Designing a minibinder against an FCD domain-containing protein

The chemical problem at this site on an FCD domain-containing protein is that greasy and charged groups share one helical surface. Leucine, methionine and isoleucine lie among lysines and glutamates, so a binder has to cover hydrocarbon while leaving the charges either water or a partner. All structures and outcomes here come from computation, and none has been measured in the lab.

Target sequence: MLGLKPIKMLPARERVAAALRKAIISRQITEGEVLTLESTAQELGVSITPVREAFQILERDGLIDLQQNKGATVLGINETTLREHFQIRAALESEACVLCCKNRIDMSRIEQVLTVSKEMIEKQDYENYSKLNQSLHMEIWIAAGNEKLKKMLSELWSGLSMGVKMTEAEYAKKSLKEHEGIVESMKKCDTMEAAMKMHQHIERSLEDVLTEFEK

Starting minibinder, 93 residues: SMSKKEKVKELLREALEMYRDIYGEDAYDDLIDDIHDVLGIDSDDNSVDLDGLDESELGDVQLVIQQAVFKQPHPKAKELEDLLFKILIEAFK

Modelled complex:
Amino acid sequence: MLGLKPIKMLPARERVAAALRKAIISRQITEGEVLTLESTAQELGVSITPVREAFQILERDGLIDLQQNKGATVLGINETTLREHFQIRAALESEACVLCCKNRIDMSRIEQVLTVSKEMIEKQDYENYSKLNQSLHMEIWIAAGNEKLKKMLSELWSGLSMGVKMTEAEYAKKSLKEHEGIVESMKKCDTMEAAMKMHQHIERSLEDVLTEFEK
Amino acid sequence: SMSKKEKVKELLREALEMYRDIYGEDAYDDLIDDIHDVLGIDSDDNSVDLDGLDESELGDVQLVIQQAVFKQPHPKAKELEDLLFKILIEAFK
Repeated sequence: MLGLKPIKMLPARERVAAALRKAIISRQITEGEVLTLESTAQELGVSITPVREAFQILERDGLIDLQQNKGATVLGINETTLREHFQIRAALESEACVLCCKNRIDMSRIEQVLTVSKEMIEKQDYENYSKLNQSLHMEIWIAAGNEKLKKMLSELWSGLSMGVKMTEAEYAKKSLKEHEGIVESMKKCDTMEAAMKMHQHIERSLEDVLTEFEK
Repeated sequence: SMSKKEKVKELLREALEMYRDIYGEDAYDDLIDDIHDVLGIDSDDNSVDLDGLDESELGDVQLVIQQAVFKQPHPKAKELEDLLFKILIEAFK
């Protein structure tokens, strides 16, 4: 029993692939588990055809390994995929900061999120800090005012990079300090400094994620 | 004056109604499924009972709605984004 729910919409390979991708990334389905066409179709309430097509999509994405006679074996999240995601995030989130500076956006919402994030660290509430970390990045992406950039970042964030939670105190404190530096640079409209600090933040975050992932 | 928890719940009901109005029934059903998943609820109901949730669970609901809105650009989404931000600050202050 994989714990999946029936798809209420019309069966489509993309919807099946999205449901399975979410389950693999959240580790509801773990590395090494074998998915079969019949059981997956039954749990999702769809025919076998869209499941077979979804398996091909997931294999292309590197999330499963299709072996004849063995079904689809879950590969899960790996170091290469994490590095690739964070490299793209670093480039795109840095550009979001550039746009915020060039457009001289209203910093009030970003500053409010930073303030409550600091309060969560002071209370040692690292799980809620993790939620606020997401919100801080999303507010920067929204404020940047480029809808296509926002969409690309949302797809990256909801994908593999969100499957590894960093809730330890030391990681949260480093992240908060880095966010404070980024926000300070943006308040000064120092475009190059804001972009550099965001890029460095994402790169350092990758190293923390890789360290925790290998444990 | 309402308690913080009661204010968050009322704002979340408003956000759910706005989401449904903006994105339609199919998207709303998907959102409810996502909320159920985060809360660990195994239900086919097309609803979520906010009254039974603690403050942390209400924050989880806000985050699920925020992520769903973030992924779907829409001309009317600005008001909902503003409401979700208000809920975020209210829930965590």

The starting binder docks mainly through helices 3 and 4, with its Asp60, Glu81 and Asp82 forming salt bridges to target Lys131, Lys150 and Arg109, respectively. Each mutant is built on the best design so far, the current lead, and compared with it. Mutations are always in the binder, and target residues are labeled as such.

Per the model, binding after Lys71→Arg moves neither up nor down relative to the starting design. This helix 3 lysine only grazes target Ser154 and Ser158, and arginine similarly brushes target Lys151 and Ser154. The charge is kept and no firm contact appears, which probably explains the tie. The starting design remains the current lead.

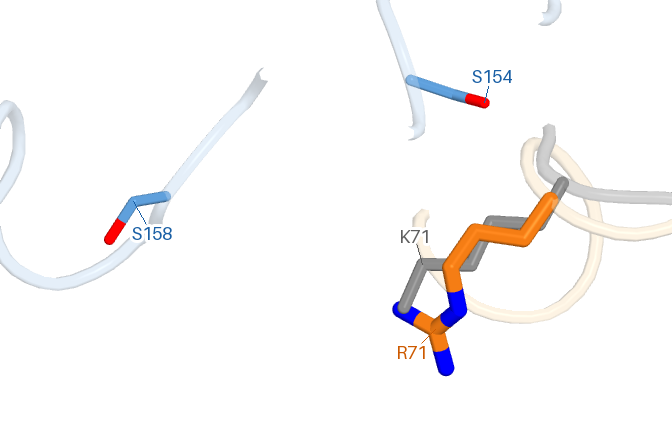
Lys71→Arg, with the old side chain in gray, the new one in orange, and target Ser154 and Ser158 in blue. Each close-up shows one of several predicted models, with close polar atoms joined by dashes; the text goes by what most predictions agree on, which may be fewer bonds.

As for Asp33→Glu with Asp34→Asn, predicted binding is essentially unaffected. Both sit on helix 2. Position 33 has no lasting contact with either side chain, and position 34 gives up only a glancing approach to target Lys22, so there seems to be little at stake. Neither mutation is kept.

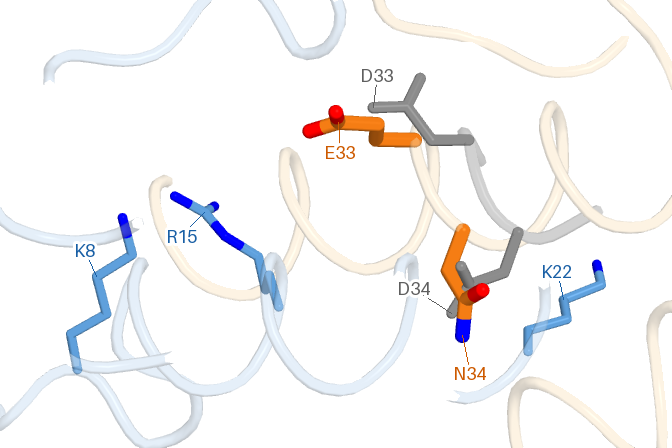
Asp33→Glu and Asp34→Asn, shown with target Lys8, Arg15 and Lys22.

What is modeled next is Phe92→Met, and it appears to enhance binding. On helix 4, phenylalanine rests against target Asn128 and Leu132. Methionine keeps both and also reaches target Val116, suggesting that a flexible nonpolar chain covers this patch better. Elsewhere, binder Ser56 gains a hydrogen bond to target Glu127 and binder Glu81 meets target Ile142, while binder Asp37 loses its salt bridge to target Lys22. This mutant becomes the current lead.

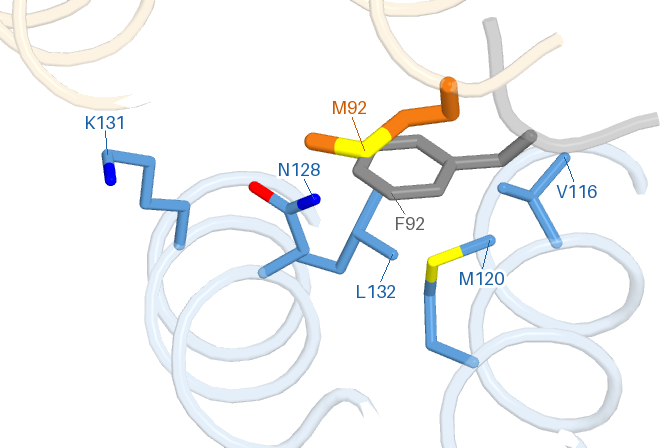
Phe92→Met, shown with target Val116, Met120, Asn128 and Leu132.

With Met92→Tyr, the binder is expected to bind about as tightly. Tyrosine covers the same target residues, Val116, Asn128 and Leu132, although the new Ser56 hydrogen bond goes and binder Phe85 leaves target Val113. A ring is evidently acceptable here, and reaching target Val116 may be what separates both residues from phenylalanine. Met92 stays.

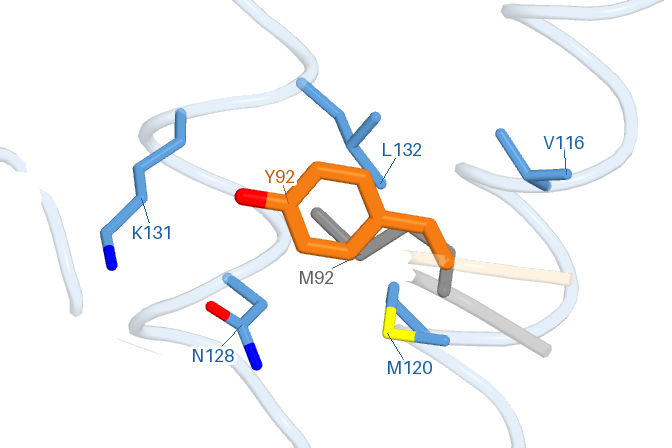
Met92→Tyr, shown with target Val116, Met120, Asn128 and Leu132.

According to the model, Gly59→Ala with Lys76→Asp moves binding downward from the current lead. Alanine on helix 3 settles against target Lys131, which glycine hardly reached, and position 76 on helix 4 has no stable contact either way. Binder Gln66 gains a hydrogen bond to target Ser135, while binder Glu81 slips off target Ile142. These contacts do not explain the decline, and the pair is dropped.

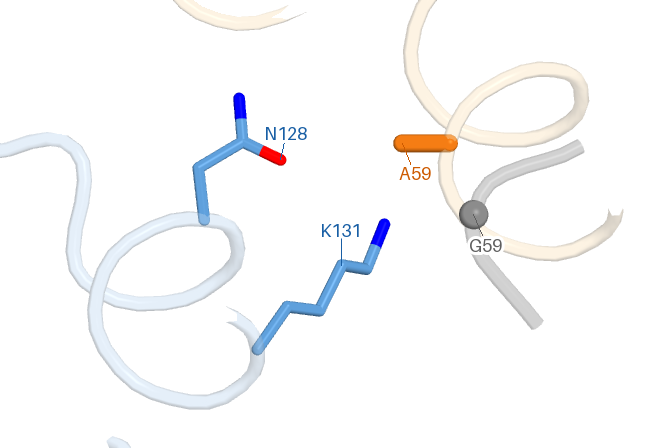
Gly59→Ala, shown with target Asn128 and Lys131.

In the case of Asp54→Ser with Pro73→Ile, predicted binding improves. Both are loop positions. Residue 54 makes no steady contact before or after, but where proline only skims target Glu147, isoleucine lies against target Glu147 and Lys151. Binder Gln67 also picks up target Met138. Long charged side chains have hydrocarbon stems that isoleucine can cover, which is a plausible reason, though removing the charge at 54 could contribute. Both mutations enter the current lead.

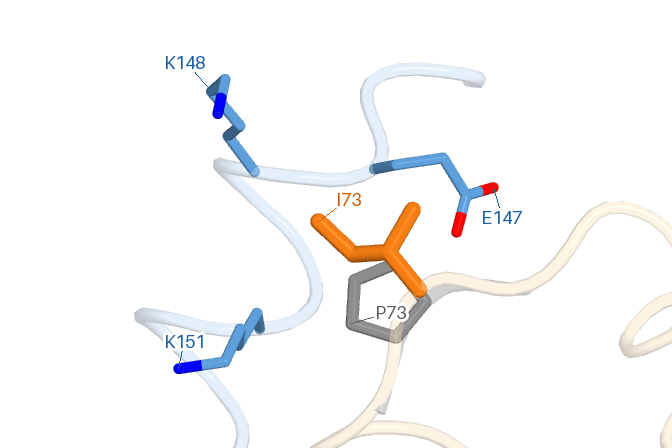
Pro73→Ile, with the old binder laid onto the new pose, beside target Glu147, Lys148 and Lys151.

Modeled here are Gln66→Met and Phe70→Asn, both on helix 3, and together they appear to strengthen binding. Methionine keeps glutamine's contact with target Met138 and adds target Ile142. Phenylalanine spans target Met138, Trp141, Ile142, Lys150 and Ser154, of which asparagine retains only the lysine. Meanwhile, binder Lys71 settles on target Ser154 and binder Met92 reaches target Met120, as binder Gln67 leaves target Met138.

Giving up so much aromatic contact would normally look costly. Perhaps methionine takes over the nonpolar patch while the smaller residue at 70 lets the helices seat better, but the two effects cannot be separated. Both mutations are carried forward.

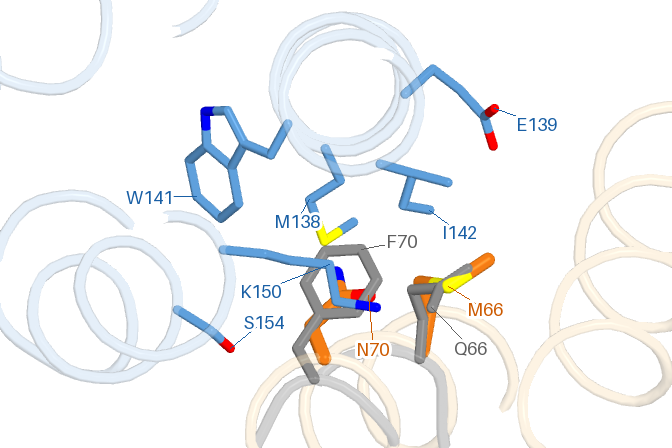
Gln66→Met and Phe70→Asn, shown with target Met138, Trp141, Ile142, Lys150 and Ser154.

With Leu63→Met and Ile89→Glu, the binder is expected to bind less tightly. On helix 3, residue 63 keeps target Gln134 but trades target Lys131 for Met138. On helix 4, glutamate stays against target Gln112 and adds a hydrogen bond to it. However, binder Leu88 loses target Leu132 and Ser135, and binder Met92 loses target Met120. Looser packing along helix 4 may outweigh the new bond, and neither mutation is kept.

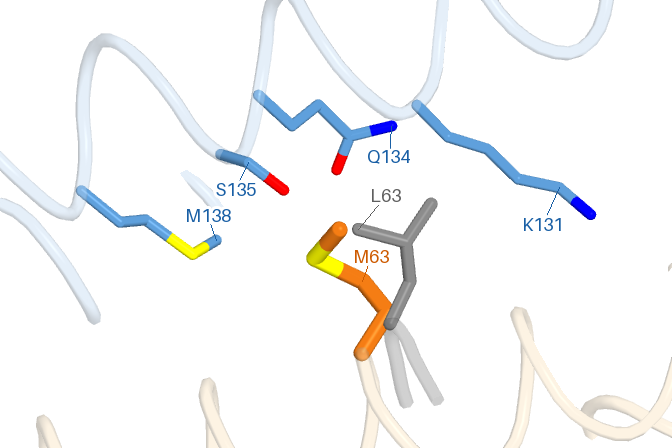
Leu63→Met, shown with target Lys131, Gln134, Ser135 and Met138.

Per the model, binding after Asn70→Glu with Ile89→Thr moves sharply downward. Glutamate looks productive, adding contact with target Met138 and Ile142 and hydrogen bonding to target Ser154. Threonine, though, scarcely reaches target Gln112, and binder Leu88 and Met92 lose target Ser135 and Met120, respectively. The cost could come from partly burying a charge against nonpolar residues, from weaker helix 4 packing, or from both. The current lead stands.

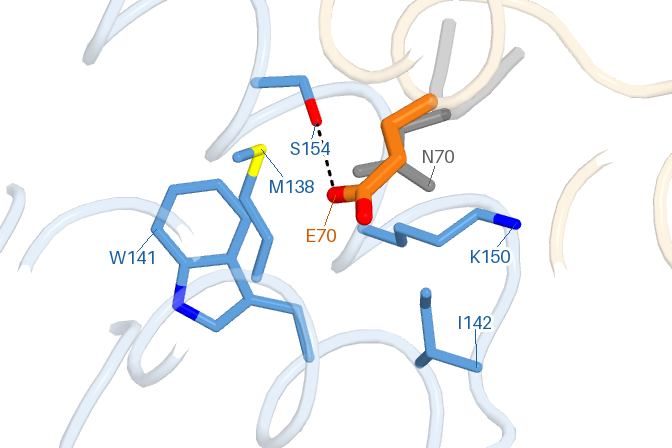
Asn70→Glu, shown with target Met138, Ile142, Lys150 and Ser154.

As for Ser56→His with Asn70→Tyr, predicted binding suffers. Serine on helix 3 hydrogen bonds to target Glu127 and Lys131, whereas histidine bonds to target Asp125 and merely leans on target Glu127. Tyrosine reaches target Met138 and Ile142, but binder Met66 loses that isoleucine. The ring may be competing with methionine for the same surface, and the lost serine bonds may matter too. The pair is discarded.

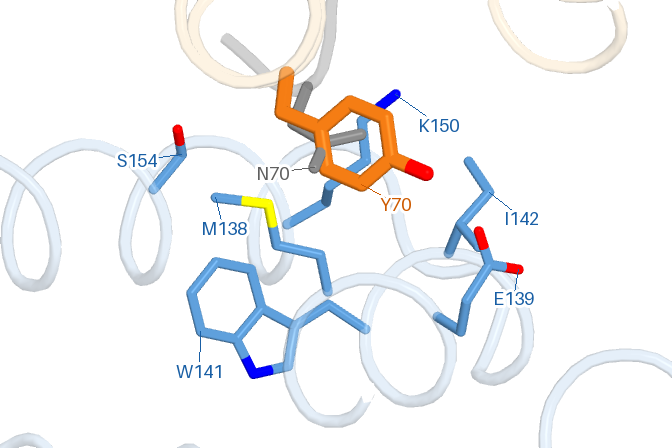
Asn70→Tyr, shown with target Met138, Ile142 and Lys150.

What is modeled in this case is Asp37→Glu with Phe85→Tyr, and it appears to leave binding much the same. Asp37 on helix 2 again pairs with target Lys22 in the current lead, and glutamate loses that salt bridge. On helix 4, phenylalanine lies across target Arg109, Gln112, Val113 and Glu139. Tyrosine holds on to the arginine and glutamine, and binder Ile73 adds target Lys148. The bridge seems dispensable and either ring adequate, but the lead is unchanged.

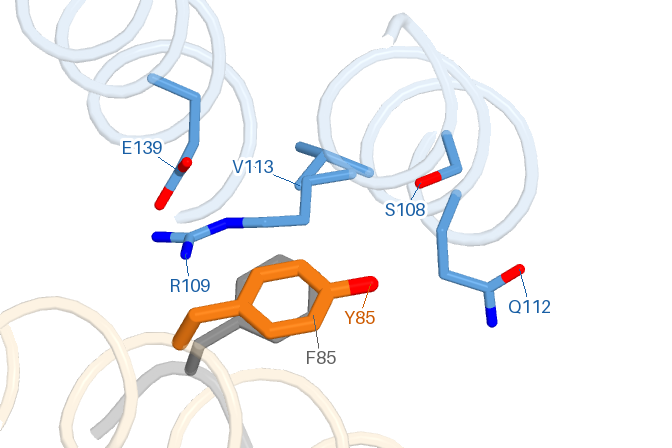
Phe85→Tyr, shown with target Arg109, Gln112, Val113 and Glu139.

With Lys71→Ser and Phe85→Ala, the binder is expected to bind far less tightly. Lysine by now rests on target Ser154 and Glu155, while serine only brushes the surface. Alanine keeps just target Arg109 from the ring's footprint. Binder Asp34 also loses a salt bridge to target Lys22, and binder Met92 leaves target Met120. Shortening both side chains probably removes too much packing, so neither change is kept.

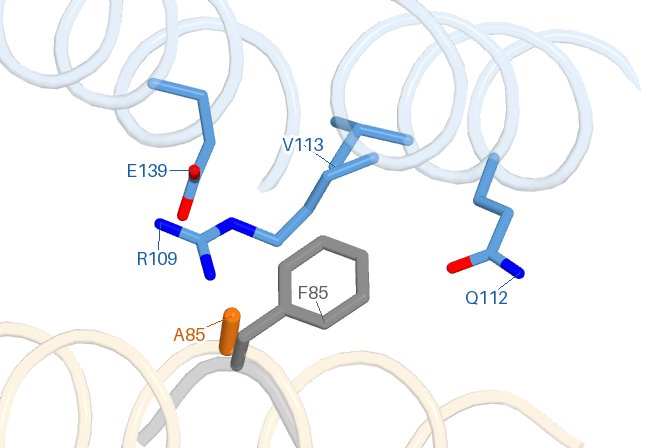
Phe85→Ala, shown with target Arg109, Gln112, Val113 and Glu139.

According to the model, Lys71→Ser with Phe85→Gln sends binding steeply downward. Glutamine hydrogen bonds to target Arg109 and Glu139 but gives up target Gln112 and Val113, and serine again makes little contact. Binder Leu63 and Met66 lose target Gln134 and Met138, respectively. Polar bonds look like a poor substitute for a ring, although Ser71 is shared with the previous mutant and could contribute to both drops. The current lead stays.

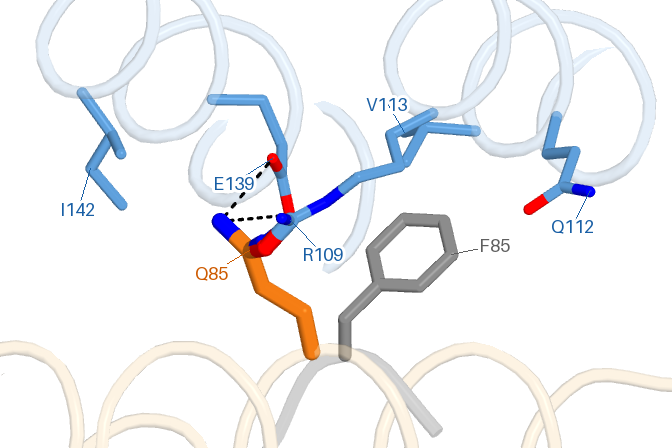
Phe85→Gln, shown with target Arg109, Gln112, Val113 and Glu139.

On the matter of Leu63→Asp with Lys71→Trp, predicted binding suffers badly. Aspartate replaces leucine's packing with a salt bridge to target Lys131 and a hydrogen bond to target Gln134. Tryptophan lies on target Lys151 and Glu155, hydrogen bonding to the latter. Against that, binder Asp37, Ser56 and Met66 lose interactions with target Lys22, Lys131 and Ile142, respectively. Stripping water from aspartate or accommodating the bulky ring may cost more than the new bonds return. Both are dropped.

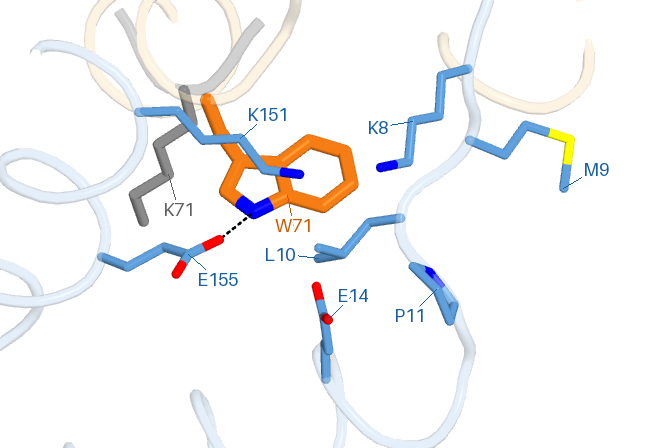
Lys71→Trp, shown with target Met9, Pro11, Lys151 and Glu155.

Modeled on its own, Leu63→Gln appears to leave binding about where it is. Glutamine still lies against target Lys131 and now hydrogen bonds to target Gln134 and Ser135. Those bonds plausibly just repay the cost of taking an amide out of water. Leu63 is retained.

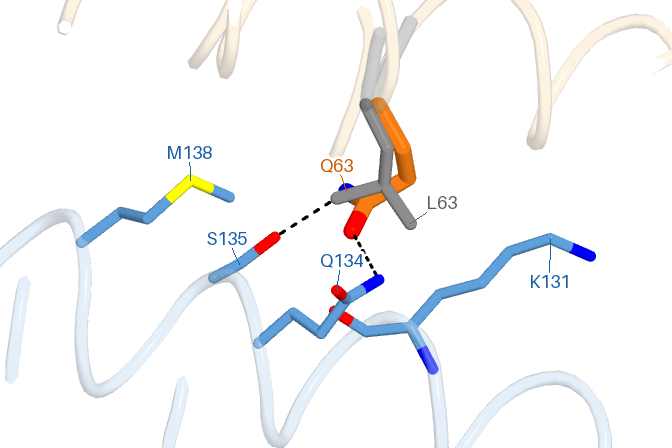
Leu63→Gln, shown with target Lys131, Gln134, Ser135 and Met138.

With Ser56→Arg and Phe85→Asp, the binder is expected to bind much less tightly. The model cannot place this mutant reliably, so its new contacts are unknown. It removes the serine that bonds to target Glu127 and Lys131 and puts an acid where the ring met target Val113 and Glu139. Either could be disruptive, and neither is kept.

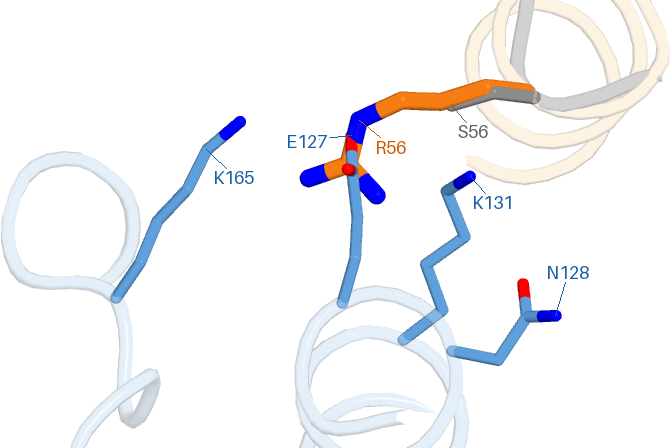
Ser56→Arg, with the mutant laid onto the earlier design's pose, beside target Glu127, Asn128 and Lys131.

The best design overall carries Asp54→Ser, Gln66→Met, Phe70→Asn, Pro73→Ile and Phe92→Met. It is predicted to bind far better than the start, through a confidently modeled interface.

Final sequence: SMSKKEKVKELLREALEMYRDIYGEDAYDDLIDDIHDVLGIDSDDNSVDLDGLSESELGDVQLVIMQAVNKQIHPKAKELEDLLFKILIEAMK

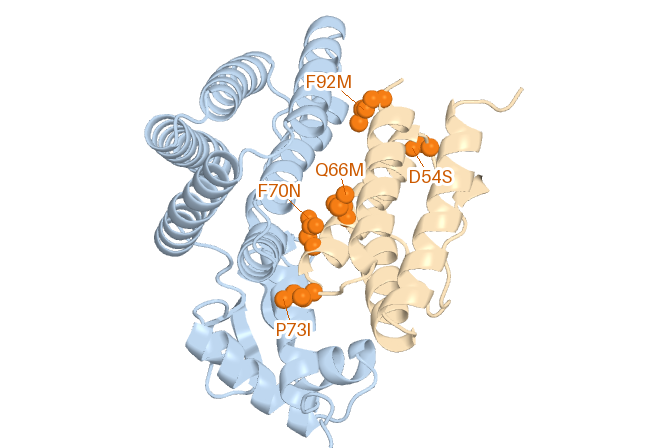
The whole final complex, with the target in pale blue, the binder in pale orange and the side chains that differ from the start as orange spheres.

For this target, the predictions favor continuous packing along binder helices 3 and 4, flanked by acids at 60, 81 and 82 that meet the target's positive charges. On helix 4, that means an aromatic ring at 85, nonpolar Leu88 and Ile89 left in place, and methionine or tyrosine at 92 to reach target Val116. On helix 3, they favor a small hydrogen-bonding serine at 56, uncharged leucine or glutamine at 63, methionine at 66 paired with asparagine at 70, and a long basic residue at 71, followed by isoleucine at loop position 73. Only positions 63, 71 and 92 are ever varied alone, so the other preferences are less certain.

The predictions argue against shrinking the ring at 85 or putting acids at packed positions 63, 70, 85 and 89. Be wary, too, of any new hydrogen bond or salt bridge that comes at the expense of packing elsewhere.